The target is a flavin reductase domain FMN-binding protein from Gammaproteobacteria.

Target sequence: MFTNGVSVIITGTNDDYKAMSIAWVSQVEKRHLIVSAPKGAIATNLLLKHQLFSVNELGLGQEGIAKQFGGKDCIKNPITSPAKIKLTEHNVPIIVNCCSSTICKVINVVEINEQVLITAGIIDTIDGLQMSPLIFNKAAYFK

Starting binder: MLIRELRDEDTLVQLWRDDDGDYQVYITDLNDDSGLVSFGGYPNVTEAEARAAAARLLRRRGLDDFADRVEQ

Predicted complex (target, then binder):
């Protein structure tokens, strides 16, 4: 299995945004990235509807943010240090002070089993802090 | 800084003010296995304005009791 980071995808409009933590994100060349997202998830459907989203790469120490937007096994207690969110000129929010944030536009979508593979063009990249990336650890998340 | 935290058995609502003085609201469905969170951000507003904006978001989601409480 390949090592993956942890990112948060944000999409939506009109001060009603949805976010989802995800590990299967990769840049595939200078101006494009791919995302594998769960088919039928509310955030996935909203992303495909709006065609614009941000990918916010989390750093080491930001596990709380990952849990804030994570799946069923990640959130057990109230969030004590929520993500700092700011709206960009593209009308897509980003998480401030993560490793980096990338504003993306959907180019192509392919279904693969219970996932959708989304190819996206990179519109803008906002540098974050100099931090070690948060690495997805299956053993820490699936206990 | 956490300004308000409101909860019942199904929903958690948190209103925060960050270091820049901007407000953010988070709405968590405690029964949703996906952990999906809805939120809003309110820059350059007073706390009263932020509470009103959060209440409008909560009413759009059918959470009228929370909307009334967040403005108190």
């Amino acid at each position: 299995m390949f090592t993956n980071g942890v990112s948060v995808i944000i999409t939506g409009t009109n001060d009603d945004y949805k976010a989802m933590s995800i590990a299967w994100v990769s840049q595939v060349e200078k101006r494009h990235l791919i995302v594998s997202a769960p088919k039928g998830a509310i955030a996935t459907n909203l992303l495909l509807k709006h065609q614009l989203f941000s990918v916010n790469e989390l750093g080491l120490g930001q596990e709380g943010i990952a849990k804030q937007f994570g799946g069923k096994d990640c959130i057990k207690n109230p969030i004590t240090s929520p993500a700092k969110i700011k709206l960009t000129e593209h009308n897509v929010p980003i998480i401030v002070n993560c490793c980096s944030s990338t504003i993306c536009k959907v180019i192509n979508v392919v279904e693969i089993n219970e996932q959708v593979l989304i190819t996206a063009g990179i519109i803008d990249t906002i540098d974050g802090l100099q931090m070690s990336p948060l690495i997805f650890n299956k053993a820490a998340y699936f206990k | 800084m956490l300004i308000r935290e409101l909860r019942d058995e199904d929903t958690l609502v948190q209103l925060w003010r960050d270091d820049d003085g901007d407000y953010q609201v988070y709405i968590t469905d405690l029964n949703d296995d996906s952990g999906l969170v809805s939120f809003g951000g309110y820059p350059n507003v007073t706390e009263a304005e932020a509470r009103a904006a959060a209440a409008r978001l909560l009413r759009r989601r059918g959470l009228d009791d929370f909307a009334d409480r967040v403005e108190q």

All structures here are computed rather than measured, and each change in binding reflects how a prediction model scores that variant's interface.

## Mutant 1

Q: What does E5Q/W16F do to the starting binder, the first template?

A: Predicted binding stays about level, so the template is kept. Strand position 5 grazes target P78 either way. On the next strand, F16 keeps tryptophan's contact with target P82 and trades T80 for I79, suggesting that either ring suits this proline-rich loop.

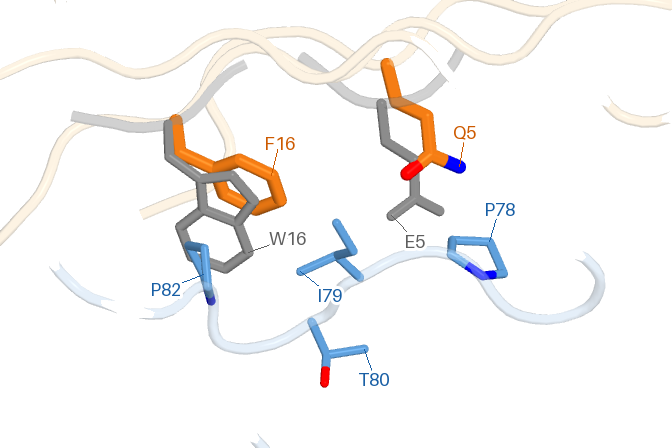
W16F/E5Q near target P78, I79, T80 and P82, with old side chains gray, new ones orange and target residues blue. In every panel, a dashed line is a polar contact in that particular model; only those that persist from model to model count as bonds in the text.

## Mutant 2

Q: How does E5Y/L12S compare with the template?

A: The score hardly moves, and neither mutation is kept. Y5 rests against target P78, while S12 on the adjacent strand loses leucine's light touch there. The effects may offset each other.

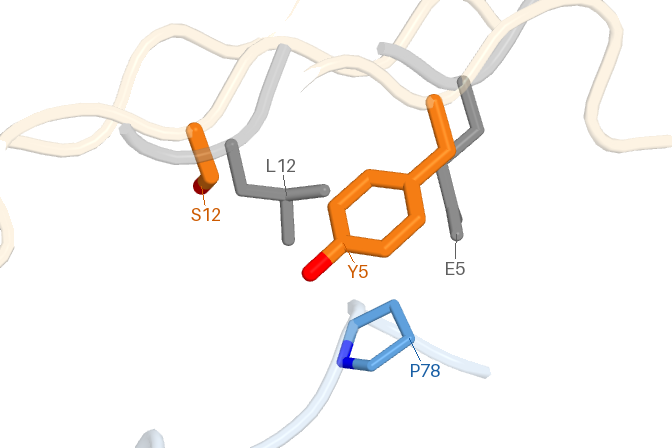
E5Y/L12S beside target P78.

## Mutant 3

Q: What follows from D18P/S34E?

A: A predicted gain makes this the new template. Loop residue S34 only skimmed target G70 and G71, whereas the longer, acidic E34 forms a salt bridge with target K18, meets A41 and I42, and hydrogen-bonds to the I42 backbone. This plausibly outweighs the contact with target K84 lost at strand position 18.

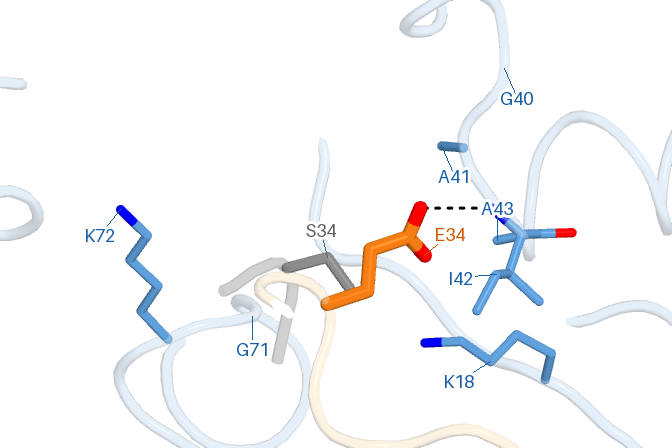
S34E among target K18, A41, I42 and G71.

## Mutant 4

Q: How does Y26W/R61K fare?

A: The modelled interaction gets weaker, so the template stays. Strand residue W26 adds target Q68, F69 and I85 to tyrosine's partners, I79 and P82. Helix residue K61 keeps arginine's salt bridge with target D16 but sits near the like-charged K18. Repulsion or the bulkier ring may be responsible.

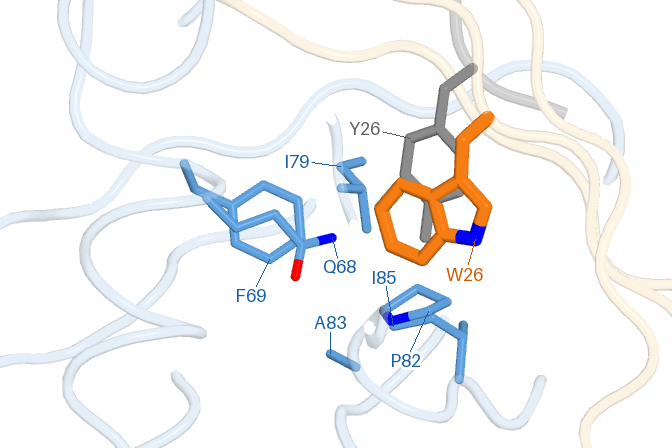
Y26W with target Q68, F69, I79, P82 and I85.

## Mutant 5

Q: What is the effect of T28Y/L30E?

A: This mutant is superior by the score and becomes the template. Strand residue T28 scarcely reached target C74 and I75; tyrosine lies against both and hydrogen-bonds to Q68, using its ring and its polar tip. Loop position 30 exchanges a faint contact with target I75 for a backbone hydrogen bond with K72. Either mutation could contribute.

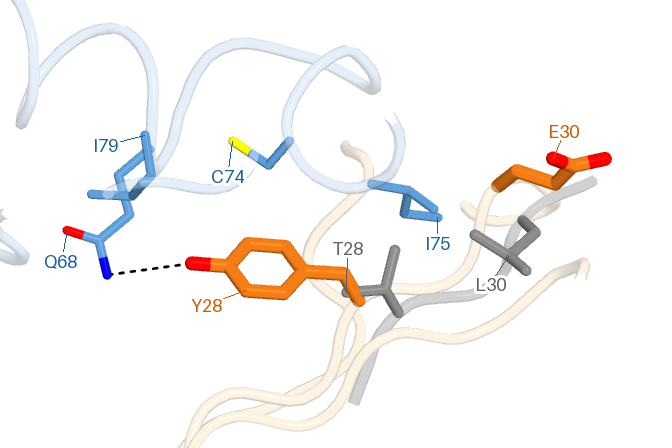
T28Y/L30E near target Q68, C74, I75 and I79.

## Mutant 6

Q: What happens with E34Y/G40H?

A: The predicted loss is large, and the pair is dropped. Y34 settles against target M20, P38 and G70, where glutamate now makes only glancing contacts. Strand residue H40 presses on target D15 and Y17, which glycine just brushed, and hydrogen-bonds to the D15 backbone. Binder S38 loses its hydrogen bond to the target Y17 backbone, so the added bulk may disturb the strand.

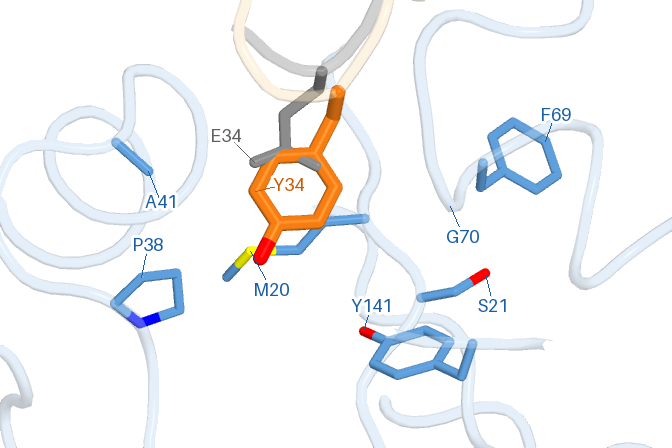
E34Y near target M20, P38 and G70.

## Mutant 7

Q: Where does E34S/F39R leave the design?

A: It is far less likely to bind, by the model, and is discarded. No reliable pose emerges. Strand residue F39 had nestled among target I10, Y17, K18, A19, F69 and I85, a mostly greasy pocket that probably resists arginine's charge. Shortening loop residue 34 may add to the loss.

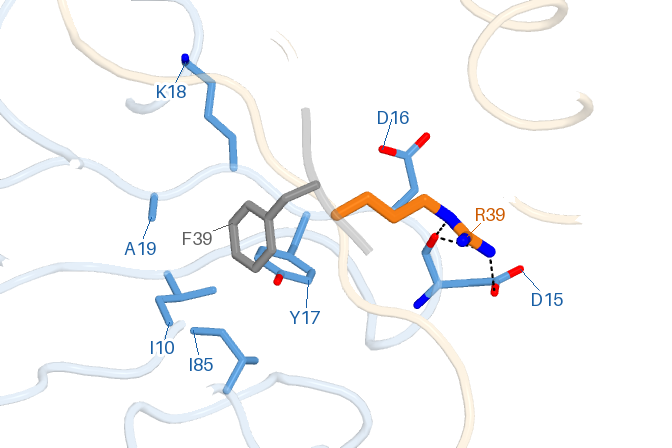
F39R with target I10, Y17, A19 and I85.

## Mutant 8

Q: What comes of D19N/R61K?

A: The modelled interaction is essentially unchanged, as is the template. Loop position 19 gives up a marginal contact with target K84, and K61 preserves the salt bridge with target D16. Lysine seems tolerable here, which points toward W26 as the trouble in mutant 4.

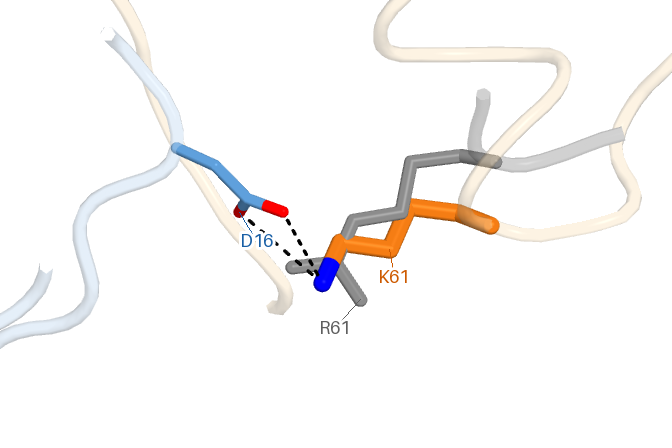
R61K beside target D16.

## Mutant 9

Q: How does the model judge D33V/Y42Q?

A: Inferior by the score, so it is set aside. Loop position 33 stays loosely near target K72 but loses its complementary charge. Glutamine at 42 abandons tyrosine's contact with target D15. Either loss could matter.

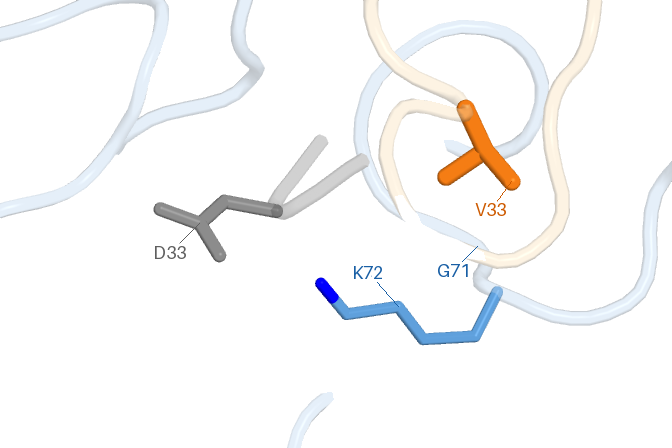
D33V near target G71 and K72, with the old binder laid onto the new pose.

## Mutant 10

Q: What does D32K/L57E do?

A: The modelled interaction gets much weaker, and the template stands. Reversing the charge at loop position 32 removes a salt bridge with target K18. Helix residue L57 had leaned on target D16, an unlikely partner for glutamate, which only grazes K18. The whole pose shifts, perhaps because of these mismatched charges.

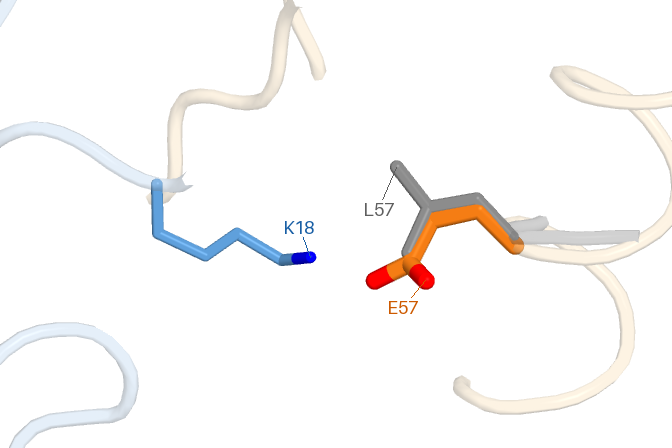
L57E near target K18, with the old binder laid onto the new pose.

## Mutant 11

Q: What is the outcome of G41S/P43E?

A: Binding is predicted to strengthen, and both mutations enter the template. Strand residue G41 lay loosely near target D15 and Y17; serine instead meets I85. In the following loop, P43 had no stable partner, while E43 hydrogen-bonds to the target L87 backbone. Together they appear to extend the interface.

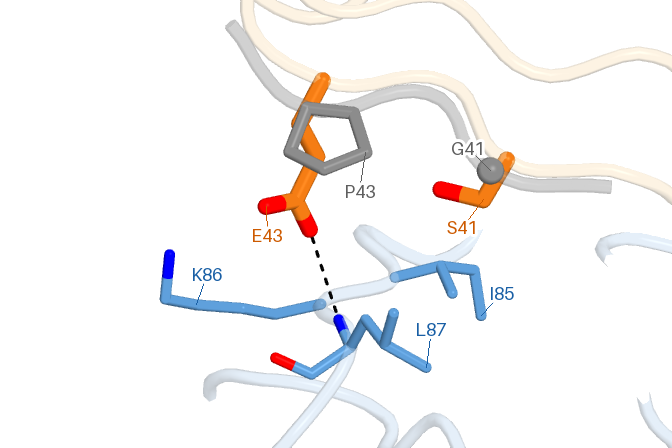
G41S/P43E along target I85, K86 and L87.

## Mutant 12

Q: How does E5K/R61E turn out?

A: A large predicted loss rules it out. Position 5 still only skims target P78. At 61, the salt bridge with target D16 gives way to two acids side by side, a plausible cost when nothing compensates. Binder S41 also loses touch with target I85.

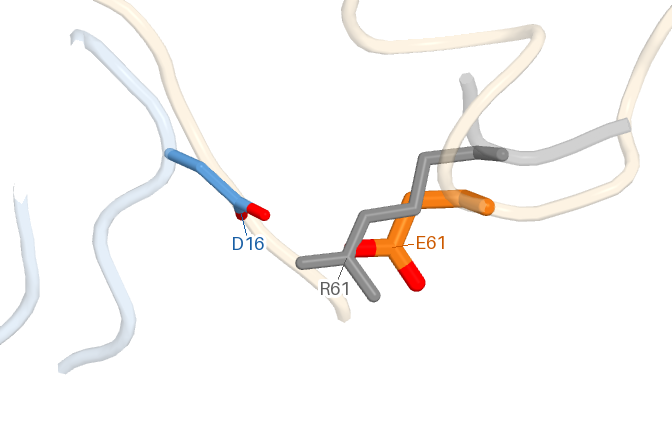
R61E beside target D16.

## Mutant 13

Q: And L36V/R61E?

A: It is more likely to bind, by the model, and takes over as template. Loop residue L36 touched target F69 and made a backbone hydrogen bond with K18; compact V36 fits against K18, M20, I42 and A43. E61 remains near target D16 but now also forms a salt bridge with K18. Given mutant 12, its effect seems to depend on its surroundings.

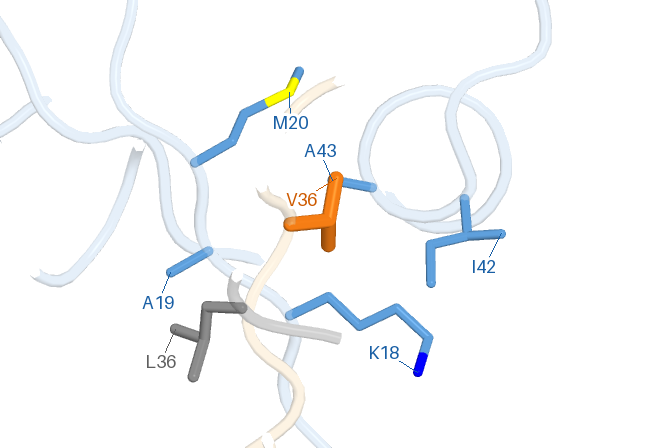
L36V among target K18, M20, I42 and A43, with the old binder laid onto the new pose.

## Mutant 14

Q: What results from L12V/Y42I?

A: The score falls steeply, and neither mutation is retained. The model cannot place this binder with confidence. L12 had covered target I75 and P78, and Y42 lay against target D15. The shorter, branched replacements may not reach these partners.

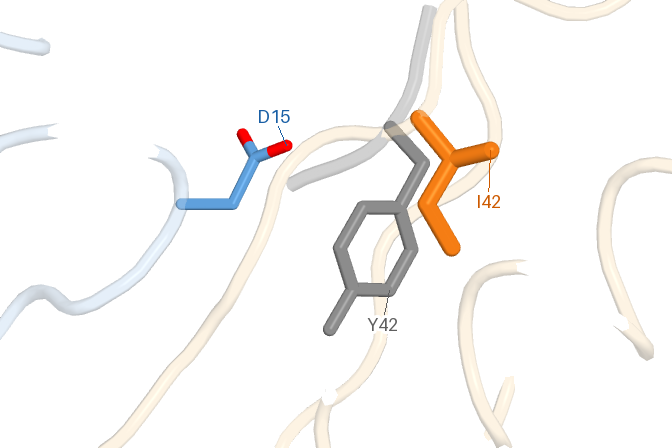
Y42I near target D15.

## Mutant 15

Q: How does S38Y/R60K perform?

A: Predicted binding weakens, leaving the template in place. Strand residue S38 hydrogen-bonded to target K18; tyrosine replaces that bond with contacts to K18 and I42. Helix position 60 keeps its salt bridge with target D16, so the lost serine bond is the likelier cause.

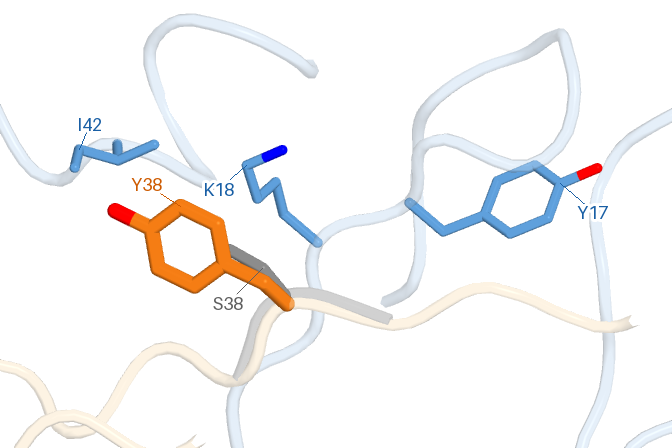
S38Y with target Y17, K18 and I42.

## Mutant 16

Q: What happens with F39I/E43D?

A: The pair brings a large predicted loss and is not adopted. No trustworthy pose is found. Isoleucine may underfill the pocket where F39 met target I10, Y17, A19, I85 and P93, and the shorter aspartate may miss the target L87 backbone.

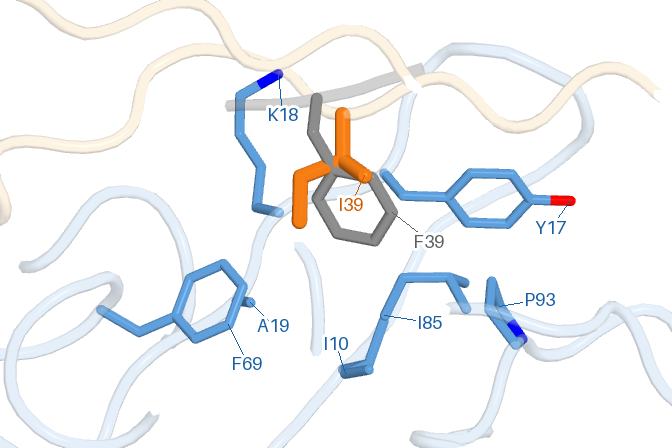
F39I among target I10, Y17, A19, I85 and P93.

## Mutant 17

Q: What is the effect of P18D/Y26F?

A: The modelled interaction gets stronger, giving a new template. Proline had no lasting partner, while the restored D18 forms a salt bridge with target K86, and nearby binder D20 pairs with target K84 and K86. F26 gives up tyrosine's hydrogen bond to the target A83 backbone, keeps F69 and P82, and adds I85. Both charge matching and hydrophobic fit may help.

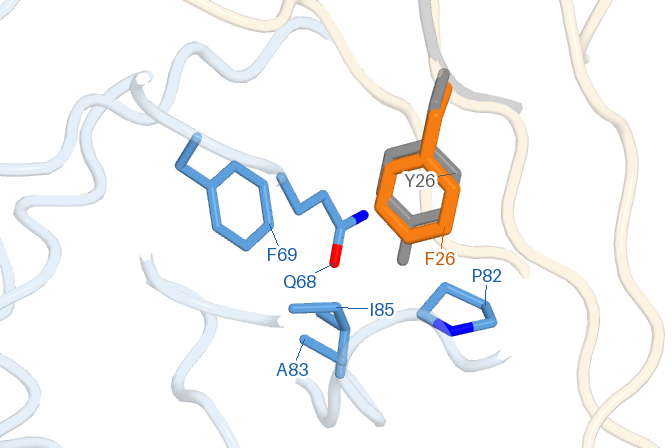
Y26F with target F69, P82, A83 and I85.

## Mutant 18

Q: How does V36Y/F39I compare?

A: It is inferior by the score, so the template holds. Y36 keeps target K18 and I42 but loses M20 and A43. I39 preserves the backbone pairing with target Y17 yet no longer reaches A19 or P93. Both sites appear less well fitted.

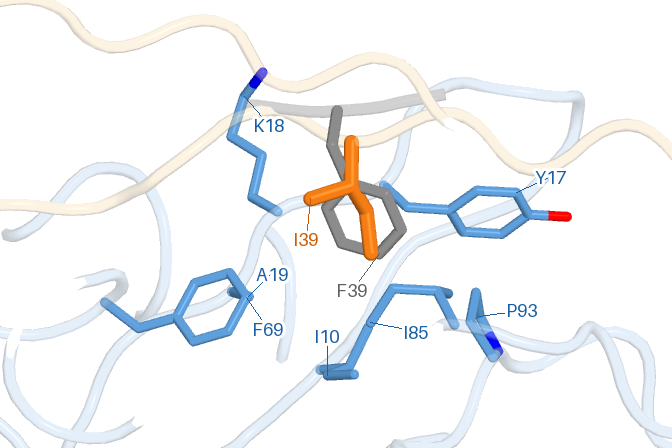
F39I with target I10, Y17, A19, I85 and P93.

## Mutant 19

Q: What follows from E34S/V36Y?

A: The model rates it less likely to bind, and it is not kept. Serine loses glutamate's contacts with target M20, P38 and A41. Y36 meets target K18, I42 and A43 but again misses M20, suggesting that this patch suits the template's loop better.

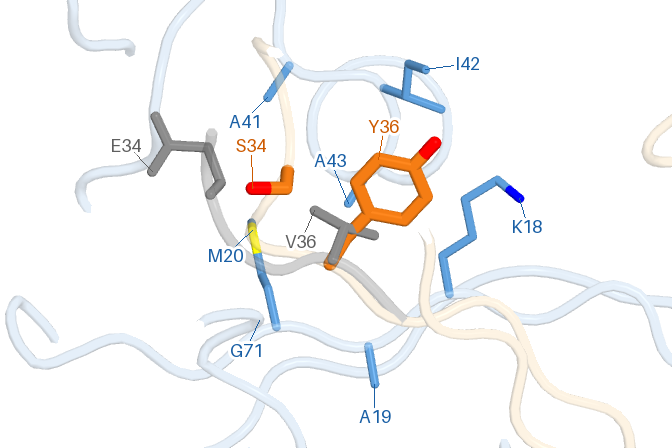
V36Y/E34S near target K18, M20, A41, I42 and A43.

## What the target wants

Mutant 17 is the best design overall, with a confidently modelled interface and predicted binding far stronger than the start's. It carries Y26F/T28Y/L30E/S34E/L36V/G41S/P43E/R61E.

Final binder: MLIRELRDEDTLVQLWRDDDGDYQVFIYDENDDEGVVSFGSYENVTEAEARAAAARLLRREGLDDFADRVEQ

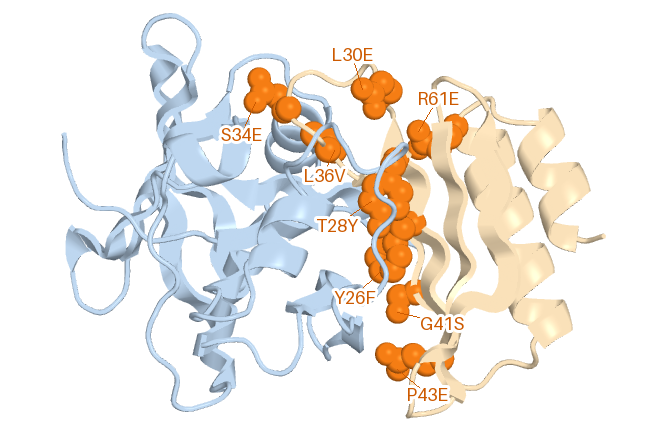
The final complex, with the target pale blue, the binder pale orange and side chains that differ from the start as orange spheres.

Although mutations came in pairs, which limits credit to any one, the predictions favor an aromatic center. Binder F39 fills the pocket around target I10, Y17 and I85, F26 covers target F69 and P82, and Y28 reaches target Q68 and C74. Around these they favor compact V36 and long E34 by target M20, small polar S38 by target K18, L12 by target I75 and P78, and Y42 by target D15.

At the edges, they favor binder acids at 18, 19, 20 and 22 facing target K84 and K86, D33 facing target K72, E43 reaching the target L87 backbone, and a basic residue at 60 facing target D16. Glutamate at 61 is favored only in the mutant where it pairs with target K18.

The predictions argue against arginine or isoleucine at binder position 39, tryptophan at 26, bulky rings at 34, 36, 38 or 40, losing the ring at 42, and combining lysine at 32 with glutamate at 57.